Target, a PRD domain-containing protein from Eubacteriales (the sequence may be one domain of it): MELTLRLDILRDAGQLSKENYNKIIQVINYFEEKRGVKLLEDNASMFITHLCSALGRIEENNLVNKLDDVVAQSLKENENYDEALKVAKDLEAVLGEIPDSELDFIVMHVCTLI
Starting binder, an antibody Fv with heavy (H) and light (L) variable domains: VH: QVQLQQSGTELKKPGASVKISCKATGYIYKYDSIEWIKQRPGHGLEWIGEINLSSGRTNYNENFKGKATFTANTSSNTVYMQLSSLTSEDSAVYYCARTRRDIQIDYWGQGTLVTVSA VL: DIVMTQSQKFMSTSVGDRVSVTCKASQNIIDALAWYQEKPGQSPKTLIYSATNRFSGVPDRFTGSASGTDFTLTITNVQSEDLAEYFCQQLFKDPDTFGGGTKLEIK

Folding the sequences together gives this model.
Amino acid sequence: MELTLRLDILRDAGQLSKENYNKIIQVINYFEEKRGVKLLEDNASMFITHLCSALGRIEENNLVNKLDDVVAQSLKENENYDEALKVAKDLEAVLGEIPDSELDFIVMHVCTLI
Amino acid sequence: QVQLQQSGTELKKPGASVKISCKATGYIYKYDSIEWIKQRPGHGLEWIGEINLSSGRTNYNENFKGKATFTANTSSNTVYMQLSSLTSEDSAVYYCARTRRDIQIDYWGQGTLVTVSA
Amino acid sequence: DIVMTQSQKFMSTSVGDRVSVTCKASQNIIDALAWYQEKPGQSPKTLIYSATNRFSGVPDRFTGSASGTDFTLTITNVQSEDLAEYFCQQLFKDPDTFGGGTKLEIK
């Protein structure tokens, strides 16, 4: 199953706006074009679903609590952390400013993709 | 190849309603939409909204809520737009069109002229 | 709502010329922009999708380009059959909105 089918299902269910659909497509393109990582259902379904939810929360100004401090410290010890943080910051060009409360969750997912 | 066949010209009096059909031939992907578009001389094109033929899900331009109502008959591959409480401002050519994955319109109907006159 | 502005309502050109039709979005729409051609007495036809991609069967003399929020449809080697109205549409955010159109006349 392609990630675009997942996006189509979310869009049809009213859980993904046209604007955010377009943004997610650009994130998929970013990874392939700039990072040489092809996002597929098997490797990125959870990341893409998380991004869809996070964009919805940001749009509604309904932010989650930040990542638990113990988990956040463990995340910073990940060998991919610095690169994943840079990727998350690059994605702000497409997604808009990522609130601090969402950033560590996104970085955690990116660590698994790079 | 997809073709969209619309119903014919309508002449109506103010206060009446009209129902325009749009029959699709060919394959329509489950998540693609049929859109409705209004064209008036001197006013360009206005998006009225969309309907998913398979699910019947609709999404309306706020400016047309209460004016336009979409329905679908999946067995005949036909969508309908009803315009209510007609006024002279509703006189226009109305197009149905297929939108592929919210990326572009790829097939347009031939248009239906609606004229509202006392 | 996103406003799409086509500042040139009318353009006149000759067979063999190069002409550019412009469209400006009121906000960033990434590449979610299409161009349509409406010939006299015909329904619109899609020329360009995703700002730069030619639709199937469209001659390569039609080219879409983008710079920020400025989008351009360029027609090279204009032919007499290019007599039409050209309009852009953004498909980035609901409601979809269209430019006001540019009528191209061939001398």

PRD domains are best known from bacterial regulators of sugar use. Here the antibody sits on a mostly helical face of the target. Residues Thr4 to Ala13 form one stretch, with Asp8, Arg11 and Asp12 supplying charge and Leu5 and Ile9 supplying grease. A second stretch runs from Lys18 to Gln26, and Ala93 and Val94 lie beside it.

In the starting design the heavy chain covers the first stretch. H:Tyr31 lies against Leu5, Asp8, Ile9 and Asp12, H:Glu50 pairs with Arg11, and H:Arg57 pairs with Asp12. The light chain covers the second: L:Phe92 rests on Glu19, Asn22 and Lys23, L:Lys93 pairs with Glu19, and L:Asp94 and L:Asp96 pair with Lys18.

Binder residues always carry the prefix H: or L:, and target residues carry none. Numbering is sequential along each chain, not an antibody scheme. The structures are models, and each verdict on binding is likewise computed from a modelled interface, never measured.

**Variant 1: H:S33Y**

The replacement is in CDR-H1, near Arg11 and Asp12. H:Ser33 is too short to make a lasting contact with the target in the starting design.

Predicted binding is improved, and the variant becomes the best design so far. H:Tyr33 now lies against Arg11 and hydrogen-bonds to Asp12, while H:Asn52 and H:Ser55 also gain hydrogen bonds to Asp12. In exchange, H:Arg57 loses its salt bridge with Asp12 and L:Asp94 its salt bridge with Arg11. The likely reason is that tyrosine brings both an aromatic ring and a polar hydroxyl to a spot that serine leaves unused.

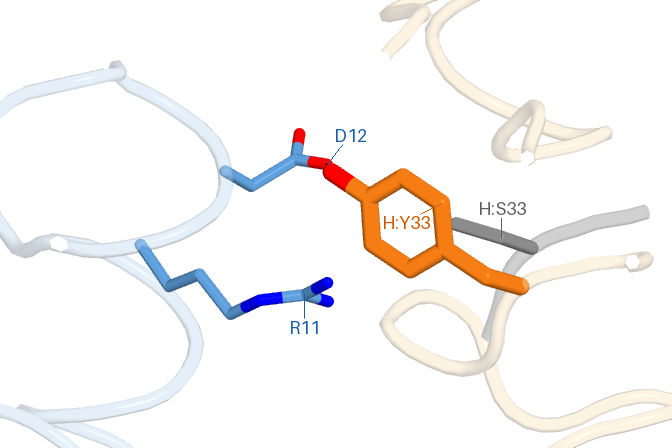
H:S33Y beside target residues Arg11 and Asp12, with the old side chain in gray, the new one in orange and the target's residues in blue. Here and below, any dashes link polar atoms that lie close in one sampled model; the discussion ignores those that don't recur across predictions.

**Variant 2: H:N52D + L:D94W**

H:Asn52, in CDR-H2, hydrogen-bonds to Asp12. L:Asp94, in CDR-L3, forms a salt bridge with Lys18 and rests against it. One replacement adds a negative charge, and the other trades a negative charge for a large aromatic ring.

Predicted binding is unchanged, so the best design so far is kept. H:Asp52 has no lasting contact, which fits the repulsion expected between two acids if it stayed near Asp12. L:Trp94 lies against Arg11, Lys18 and Tyr21. The whole binder also settles into a different pose, so the contacts cannot say how much each replacement contributes.

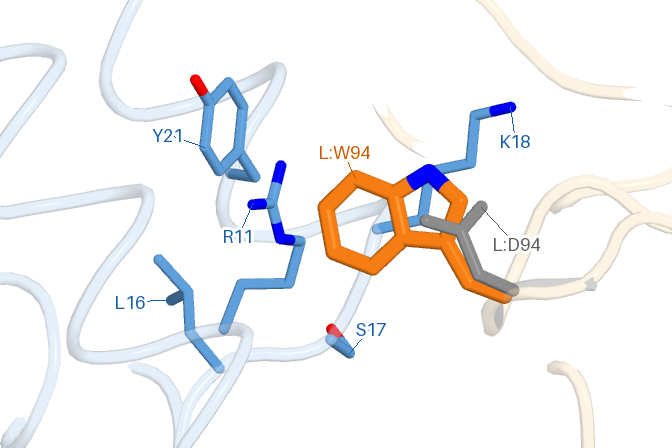
L:D94W near target residues Arg11, Leu16, Ser17, Lys18 and Tyr21, with the old binder laid onto the new pose.

**Variant 3: H:R100E + L:I30L + L:L91Q**

H:Arg100, in CDR-H3, makes no lasting contact with the target. L:Ile30, in CDR-L1, rests against Gln26. L:Leu91, in CDR-L3, hydrogen-bonds to Asn22 through its backbone.

This combination is expected to enhance affinity, and it becomes the best design so far. L:Leu30 now reaches Lys23 and Val94 as well as Gln26. L:Gln91 keeps the backbone hydrogen bond to Asn22, and H:Glu100 still touches nothing steadily. The wider greasy contact of L:Leu30 is the most visible gain, but the three replacements came together and none can be credited alone.

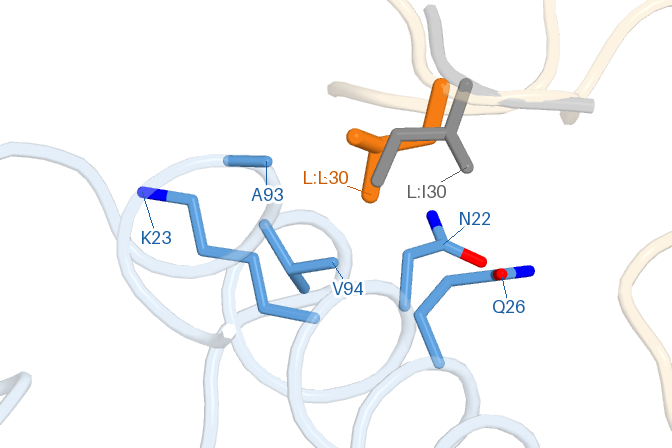
L:I30L beside target residues Asn22, Lys23, Gln26, Ala93 and Val94.

**Variant 4: L:Q91E + L:K93W**

Both replacements are in CDR-L3. L:Gln91 hydrogen-bonds to Asn22 through its backbone. L:Lys93 lies along Glu19 and forms a salt bridge with it.

The pair is predicted to impair binding, and by a large margin, so the best design so far stands. The model does not place this variant reliably, and its new contacts cannot be read. A plausible inference is that tryptophan, having no positive charge, cannot replace lysine's pairing with Glu19, though the new acid at L:91 may contribute too.

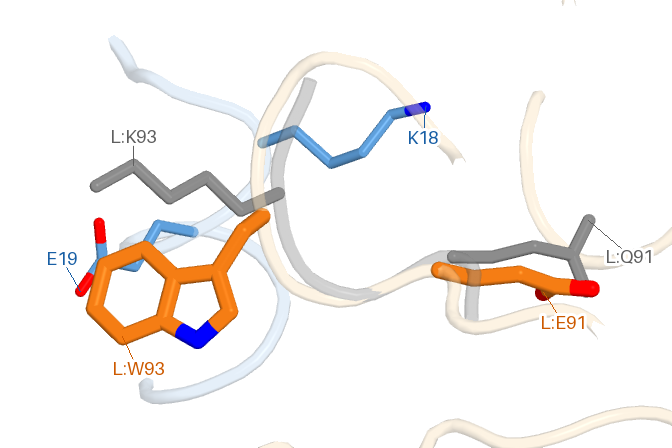
L:K93W and L:Q91E near target residues Lys18 and Glu19, with the variant laid onto the earlier design's pose.

**Variant 5: L:Q91N**

This single replacement returns to L:Gln91, whose contact with the target is the backbone hydrogen bond to Asn22. Asparagine is one carbon shorter and equally uncharged.

Predicted binding is unchanged, and the best design so far remains in place. L:Asn91 makes the same backbone hydrogen bond to Asn22. Because the contact comes from the backbone, the side chain probably has little influence when its polarity is kept.

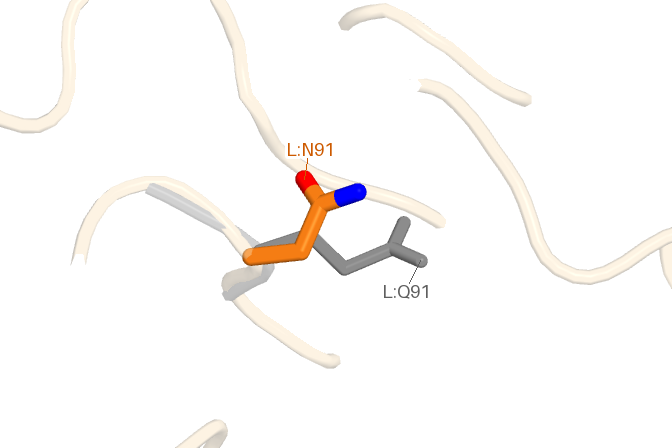
L:Q91N, with no target residue close enough to be drawn.

**Variant 6: H:Y29R**

H:Tyr29, in CDR-H1, hydrogen-bonds to Asp8. The replacement swaps a neutral aromatic side chain for a long, positively charged one facing an acidic residue.

The model sees no change in predicted binding, and the best design so far is retained. H:Arg29 does not settle into a contact, despite the charge that might have drawn it to Asp8. Elsewhere, H:Arg101 comes to rest against Tyr21. The lost hydrogen bond seems to matter little, perhaps because that new contact compensates.

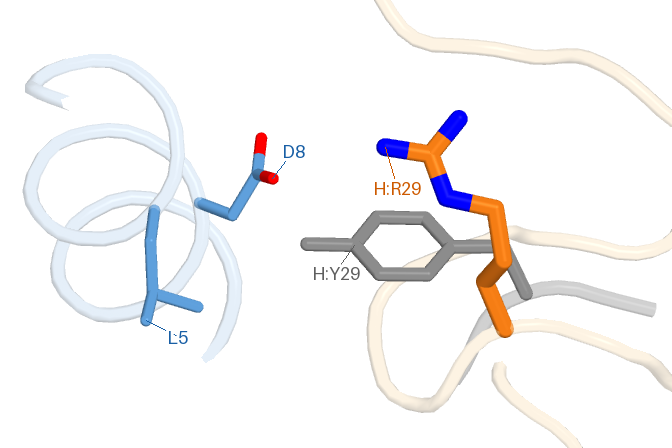
H:Y29R near target residues Leu5 and Asp8.

**Variant 7: H:E50T + H:R57Y**

Both positions are in CDR-H2. H:Glu50 forms a salt bridge with Arg11, and H:Arg57 lies against Asp12. The replacements remove one negative and one positive charge.

Taken together, they leave predicted binding unchanged, and the variant is not carried forward. H:Thr50 loses touch with the target, while H:Tyr57 stays against Asp12 and adds a hydrogen bond to Arg11. H:Asp102 gains a salt bridge with Lys18 and L:Asp94 one with Arg11, whereas H:Tyr29 loses its hydrogen bond to Asp8. Arg11 thus finds other partners, which may be why losing H:Glu50 costs nothing overall here.

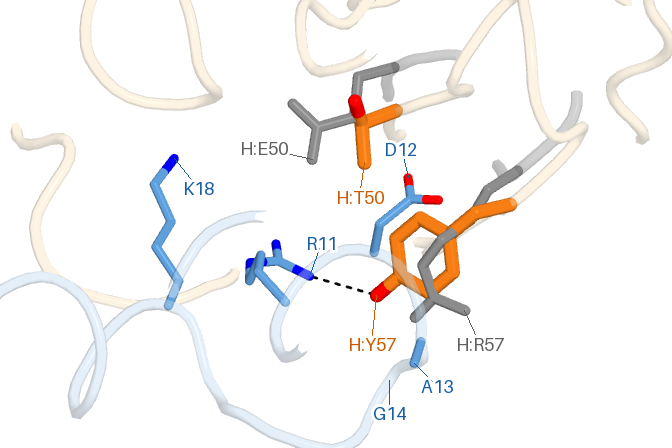
H:R57Y and H:E50T near target residues Arg11, Asp12, Ala13, Gly14 and Lys18.

**Variant 8: H:D102R + L:D31N**

H:Asp102, in CDR-H3, has no lasting contact in the best design so far. L:Asp31, in CDR-L1, hydrogen-bonds to Gln26. Each replacement removes a negative charge, and the first also installs a positive one.

Predicted binding is improved, and the variant becomes the best design so far. H:Arg102 forms a salt bridge with Asp8, reaches Tyr21 through packing and a hydrogen bond, and hydrogen-bonds to Arg11 through its backbone. It also brings its positive charge close to that of Arg11, an unfavorable feature. L:Asn31 loses the contact with Gln26. The attraction between arginine and Asp8 is a likely source of the gain, but the two replacements were not separated.

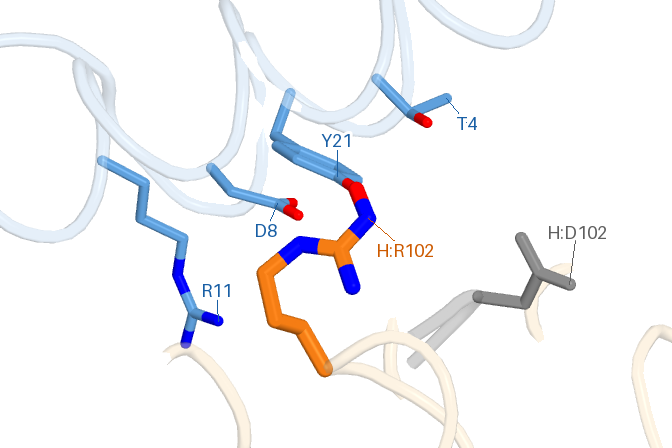
H:D102R near target residues Thr4, Asp8, Arg11 and Tyr21, with the old binder laid onto the new pose.

**Variant 9: H:Y33L + L:L30G + L:K93S**

H:Tyr33 hydrogen-bonds to Asp12. L:Leu30 rests against Lys23, Gln26 and Val94. L:Lys93 lies along Glu19 and pairs with its charge. All three replacements shorten the side chain or strip it of polar groups.

The combination is expected to reduce affinity sharply, so the best design so far is kept. H:Leu33 only grazes Arg11 and L:Gly30 only grazes Gln26, while L:Ser93 holds Glu19 by a hydrogen bond alone. H:Glu50 gains a salt bridge with Lys18, evidently not enough to compensate. Weakened contact at all three sites fits the result, but their shares are unknown.

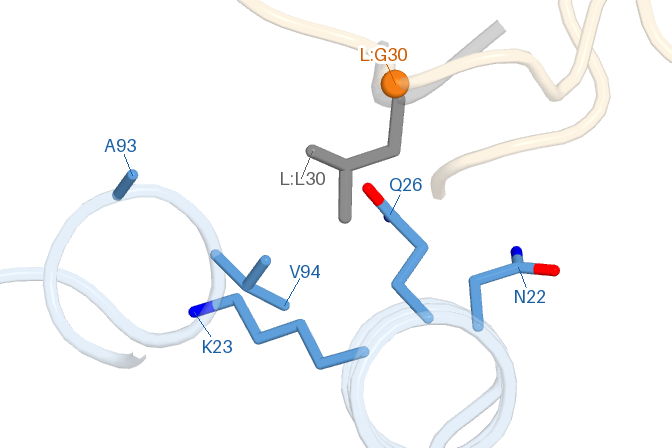
L:L30G beside target residues Asn22, Lys23, Gln26, Ala93 and Val94.

**Variant 10: H:Y31H**

H:Tyr31, in CDR-H1, lies across Leu5, Asp8, Ile9 and Asp12, touching both greasy and acidic residues. Histidine is also aromatic, but smaller and more polar.

Predicted binding is reduced, and the best design so far stands. H:His31 keeps its contact with Asp8 and Ile9 and gains a hydrogen bond to Asp12, but it no longer reaches Leu5. H:Asn52 and H:Ser55 both lose their hydrogen bonds to Asp12. The smaller ring probably covers this patch less well.

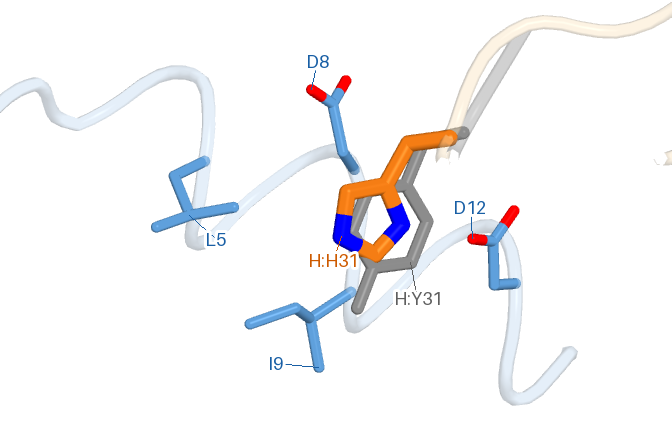
H:Y31H near target residues Leu5, Asp8, Ile9 and Asp12.

**Variant 11: H:S55R + L:L30N**

H:Ser55, in CDR-H2, hydrogen-bonds to Asp12. L:Leu30 rests against Lys23, Gln26 and Val94. One replacement brings a positive charge toward an acid, and the other puts a polar side chain where a greasy one was.

Predicted binding is greatly reduced, and the variant is set aside. H:Arg55 does form a salt bridge with Asp12, but H:Asn52 loses its hydrogen bond there. L:Asn30 contacts only Gln26, partly through its backbone, and gives up Lys23 and Val94. Polar asparagine is probably a poorer match for Val94, yet the contacts do not fully explain so large a drop.

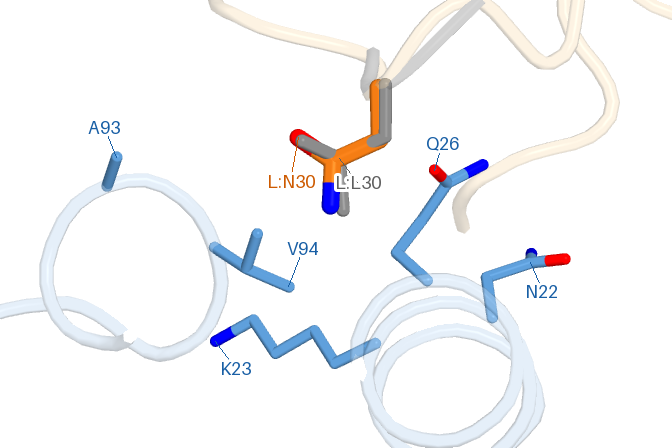
L:L30N beside target residues Asn22, Lys23, Gln26, Ala93 and Val94.

**Variant 12: H:Y31R + L:K93P**

H:Tyr31 covers Leu5, Asp8, Ile9 and Asp12. L:Lys93 rests on Glu19 and forms a salt bridge with it. The replacements give a charged, non-aromatic side chain at the first position and an uncharged, rigid one at the second.

This pair is predicted to impair binding severely, leaving the best design so far in place. The variant has no reliable modelled placement, so its contacts cannot be described. Losing the aromatic ring at H:31 and the positive charge at L:93 would each plausibly hurt, and the result does not tell them apart.

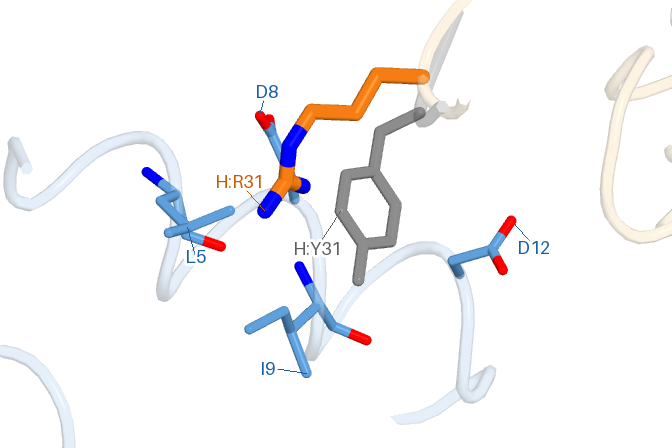
H:Y31R near target residues Leu5, Asp8, Ile9 and Asp12, with the variant laid onto the earlier design's pose.

**Variant 13: H:S54N + H:R102N**

H:Ser54, in CDR-H2, makes no lasting contact. H:Arg102 forms a salt bridge with Asp8 and contacts Tyr21, but also sits near the like charge of Arg11. Asparagine at H:102 is shorter and neutral.

Affinity is expected to be enhanced, and the variant becomes the best design so far. H:Asn102 rests against Arg11, Lys18 and Tyr21, and the neighboring H:Arg101 takes up a salt bridge with Asp8. H:Asn54 still touches nothing steadily. Relief from the crowding of positive charge around Arg11 is a reasonable explanation, although the replacements were tested only as a pair.

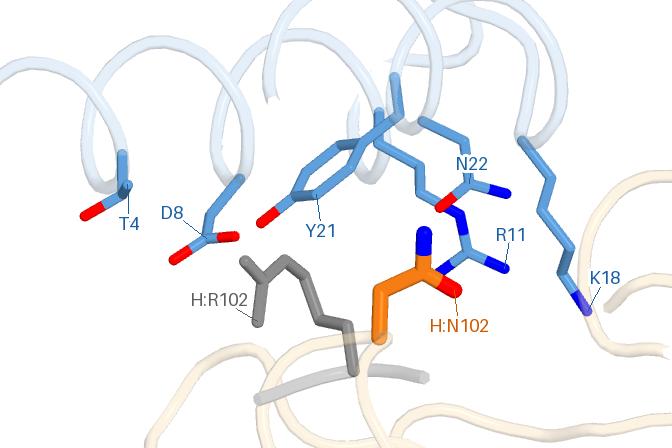
H:R102N near target residues Thr4, Asp8, Arg11, Lys18, Tyr21 and Asn22.

**Variant 14: L:K93H**

L:Lys93 lies along Glu19 and forms a salt bridge with it. Here histidine replaces it with nothing else altered.

The replacement is predicted to impair binding, and the best design so far is unchanged. L:His93 keeps a hydrogen bond to Glu19 but loses the salt bridge. Histidine is mostly neutral at ordinary pH, so it is probably a weaker partner for an acid than lysine.

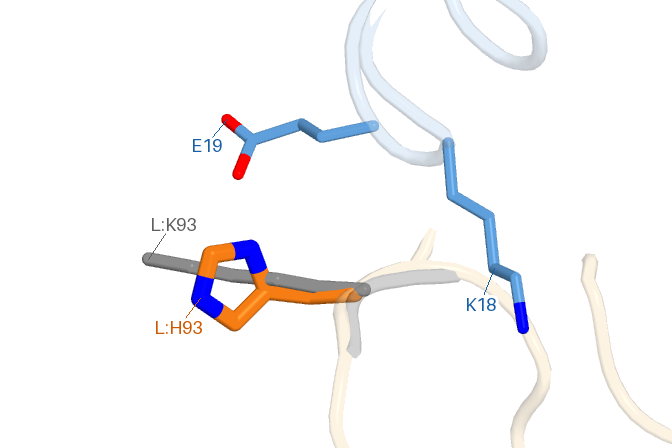
L:K93H near target residues Lys18 and Glu19.

**Variant 15: H:Y31V + H:E50D**

H:Tyr31 spans Leu5, Asp8, Ile9 and Asp12, and H:Glu50 forms a salt bridge with Arg11. Valine is greasy but small and not aromatic, while aspartate keeps glutamate's charge on a shorter side chain.

Predicted binding falls by a large margin, so the variant is not carried forward. H:Val31 touches only Asp8, whereas H:Asp50 keeps the salt bridge with Arg11. H:Tyr29 loses its hydrogen bond to Asp8, and L:Leu30 its contact with Val94. The shrunken contact at H:31 is the clearest loss, though the pairing prevents a firm assignment.

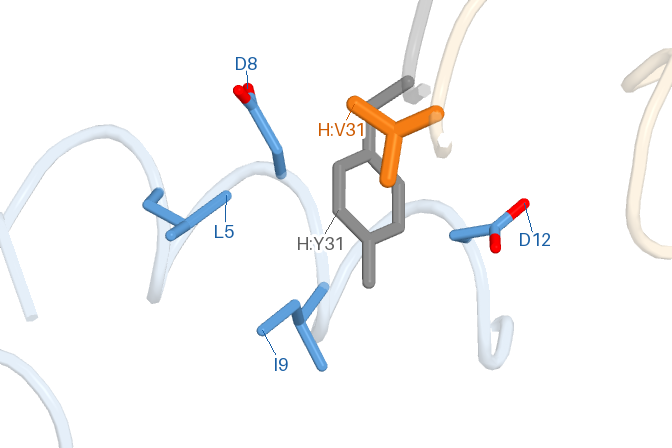
H:Y31V near target residues Leu5, Asp8, Ile9 and Asp12.

**Variant 16: H:Y31R + H:Y33I**

Both replacements are in CDR-H1 and both remove a tyrosine. H:Tyr31 covers Leu5, Asp8, Ile9 and Asp12, while H:Tyr33 lies against Arg11 and hydrogen-bonds to Asp12.

The double replacement is expected to reduce affinity strongly, and the best design so far is kept. H:Arg31 gains a salt bridge with Asp12, but H:Ile33 has no lasting contact. H:Glu50 pairs with Lys18 and H:Arg57 reaches Gly14, while H:Tyr29 and H:Ser55 lose their hydrogen bonds to Asp8 and Asp12. One new salt bridge probably does not repay the loss of two aromatic, partly polar side chains.

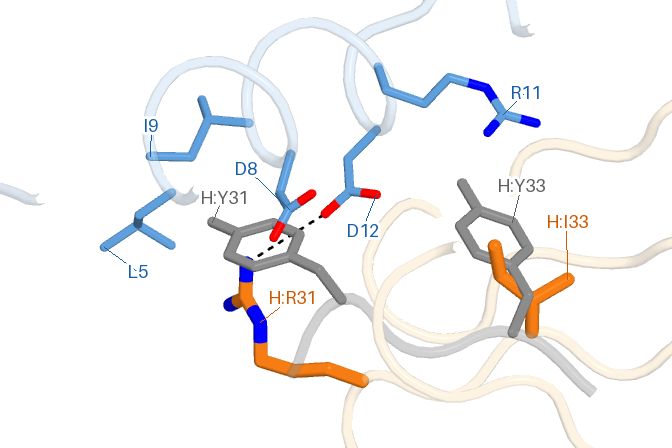
H:Y31R and H:Y33I near target residues Leu5, Asp8, Ile9, Arg11 and Asp12.

**The best design overall**

The best design overall is variant 13, which is predicted to bind far better than the starting design. It carries H:S33Y, H:S54N, H:R100E, H:D102N, L:I30L, L:D31N and L:L91Q relative to the start.

Best design: VH: QVQLQQSGTELKKPGASVKISCKATGYIYKYDYIEWIKQRPGHGLEWIGEINLNSGRTNYNENFKGKATFTANTSSNTVYMQLSSLTSEDSAVYYCARTERNIQIDYWGQGTLVTVSA VL: DIVMTQSQKFMSTSVGDRVSVTCKASQNILNALAWYQEKPGQSPKTLIYSATNRFSGVPDRFTGSASGTDFTLTITNVQSEDLAEYFCQQQFKDPDTFGGGTKLEIK

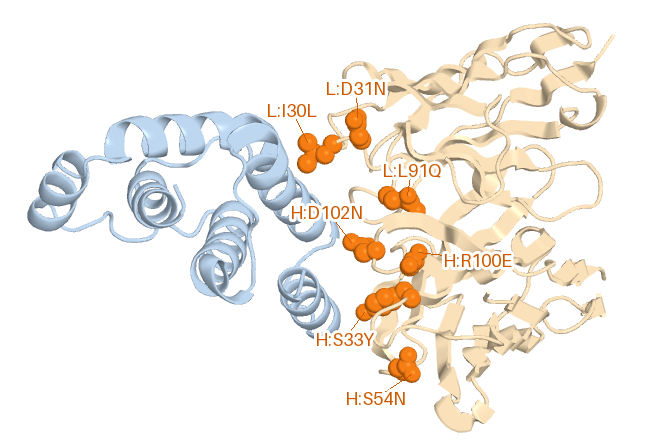
The whole final complex, with the target in pale blue, the binder in pale orange and the side chains that differ from the start as orange spheres.

**What this target wants from a binder**

The predictions favor a tyrosine at H:31, over Leu5, Asp8, Ile9 and Asp12. Histidine alone weakens predicted binding there, and arginine and valine appear only in combinations that do much worse. They also favor tyrosine at H:33, where it improves on serine by itself. Leucine and isoleucine there belong to heavily impaired combinations, so a greasy side chain without a polar group looks like a poor choice.

On the light chain, L:93 calls for a lysine to pair with Glu19. Histidine alone is worse, and tryptophan, serine and proline all occur in combinations that fare badly. L:30 appears to suit leucine, which reaches Lys23, Gln26 and Val94, while glycine and asparagine look unfavorable, though neither was tested alone. At L:91 the backbone does the work, and glutamine and asparagine serve equally well.

Around Arg11, the predictions lean toward a short neutral residue at H:102, with H:Arg101 left to pair with Asp8, but that rests on paired replacements. H:29 tolerates arginine, and H:50 and H:57 tolerate threonine and tyrosine when changed together. The broader caution is that a new salt bridge is not enough: arginine at H:31 or H:55 can pair with Asp12 in designs still predicted to bind much worse. What the predictions reward is matching charge while keeping the broad contacts of the tyrosines and L:Leu30.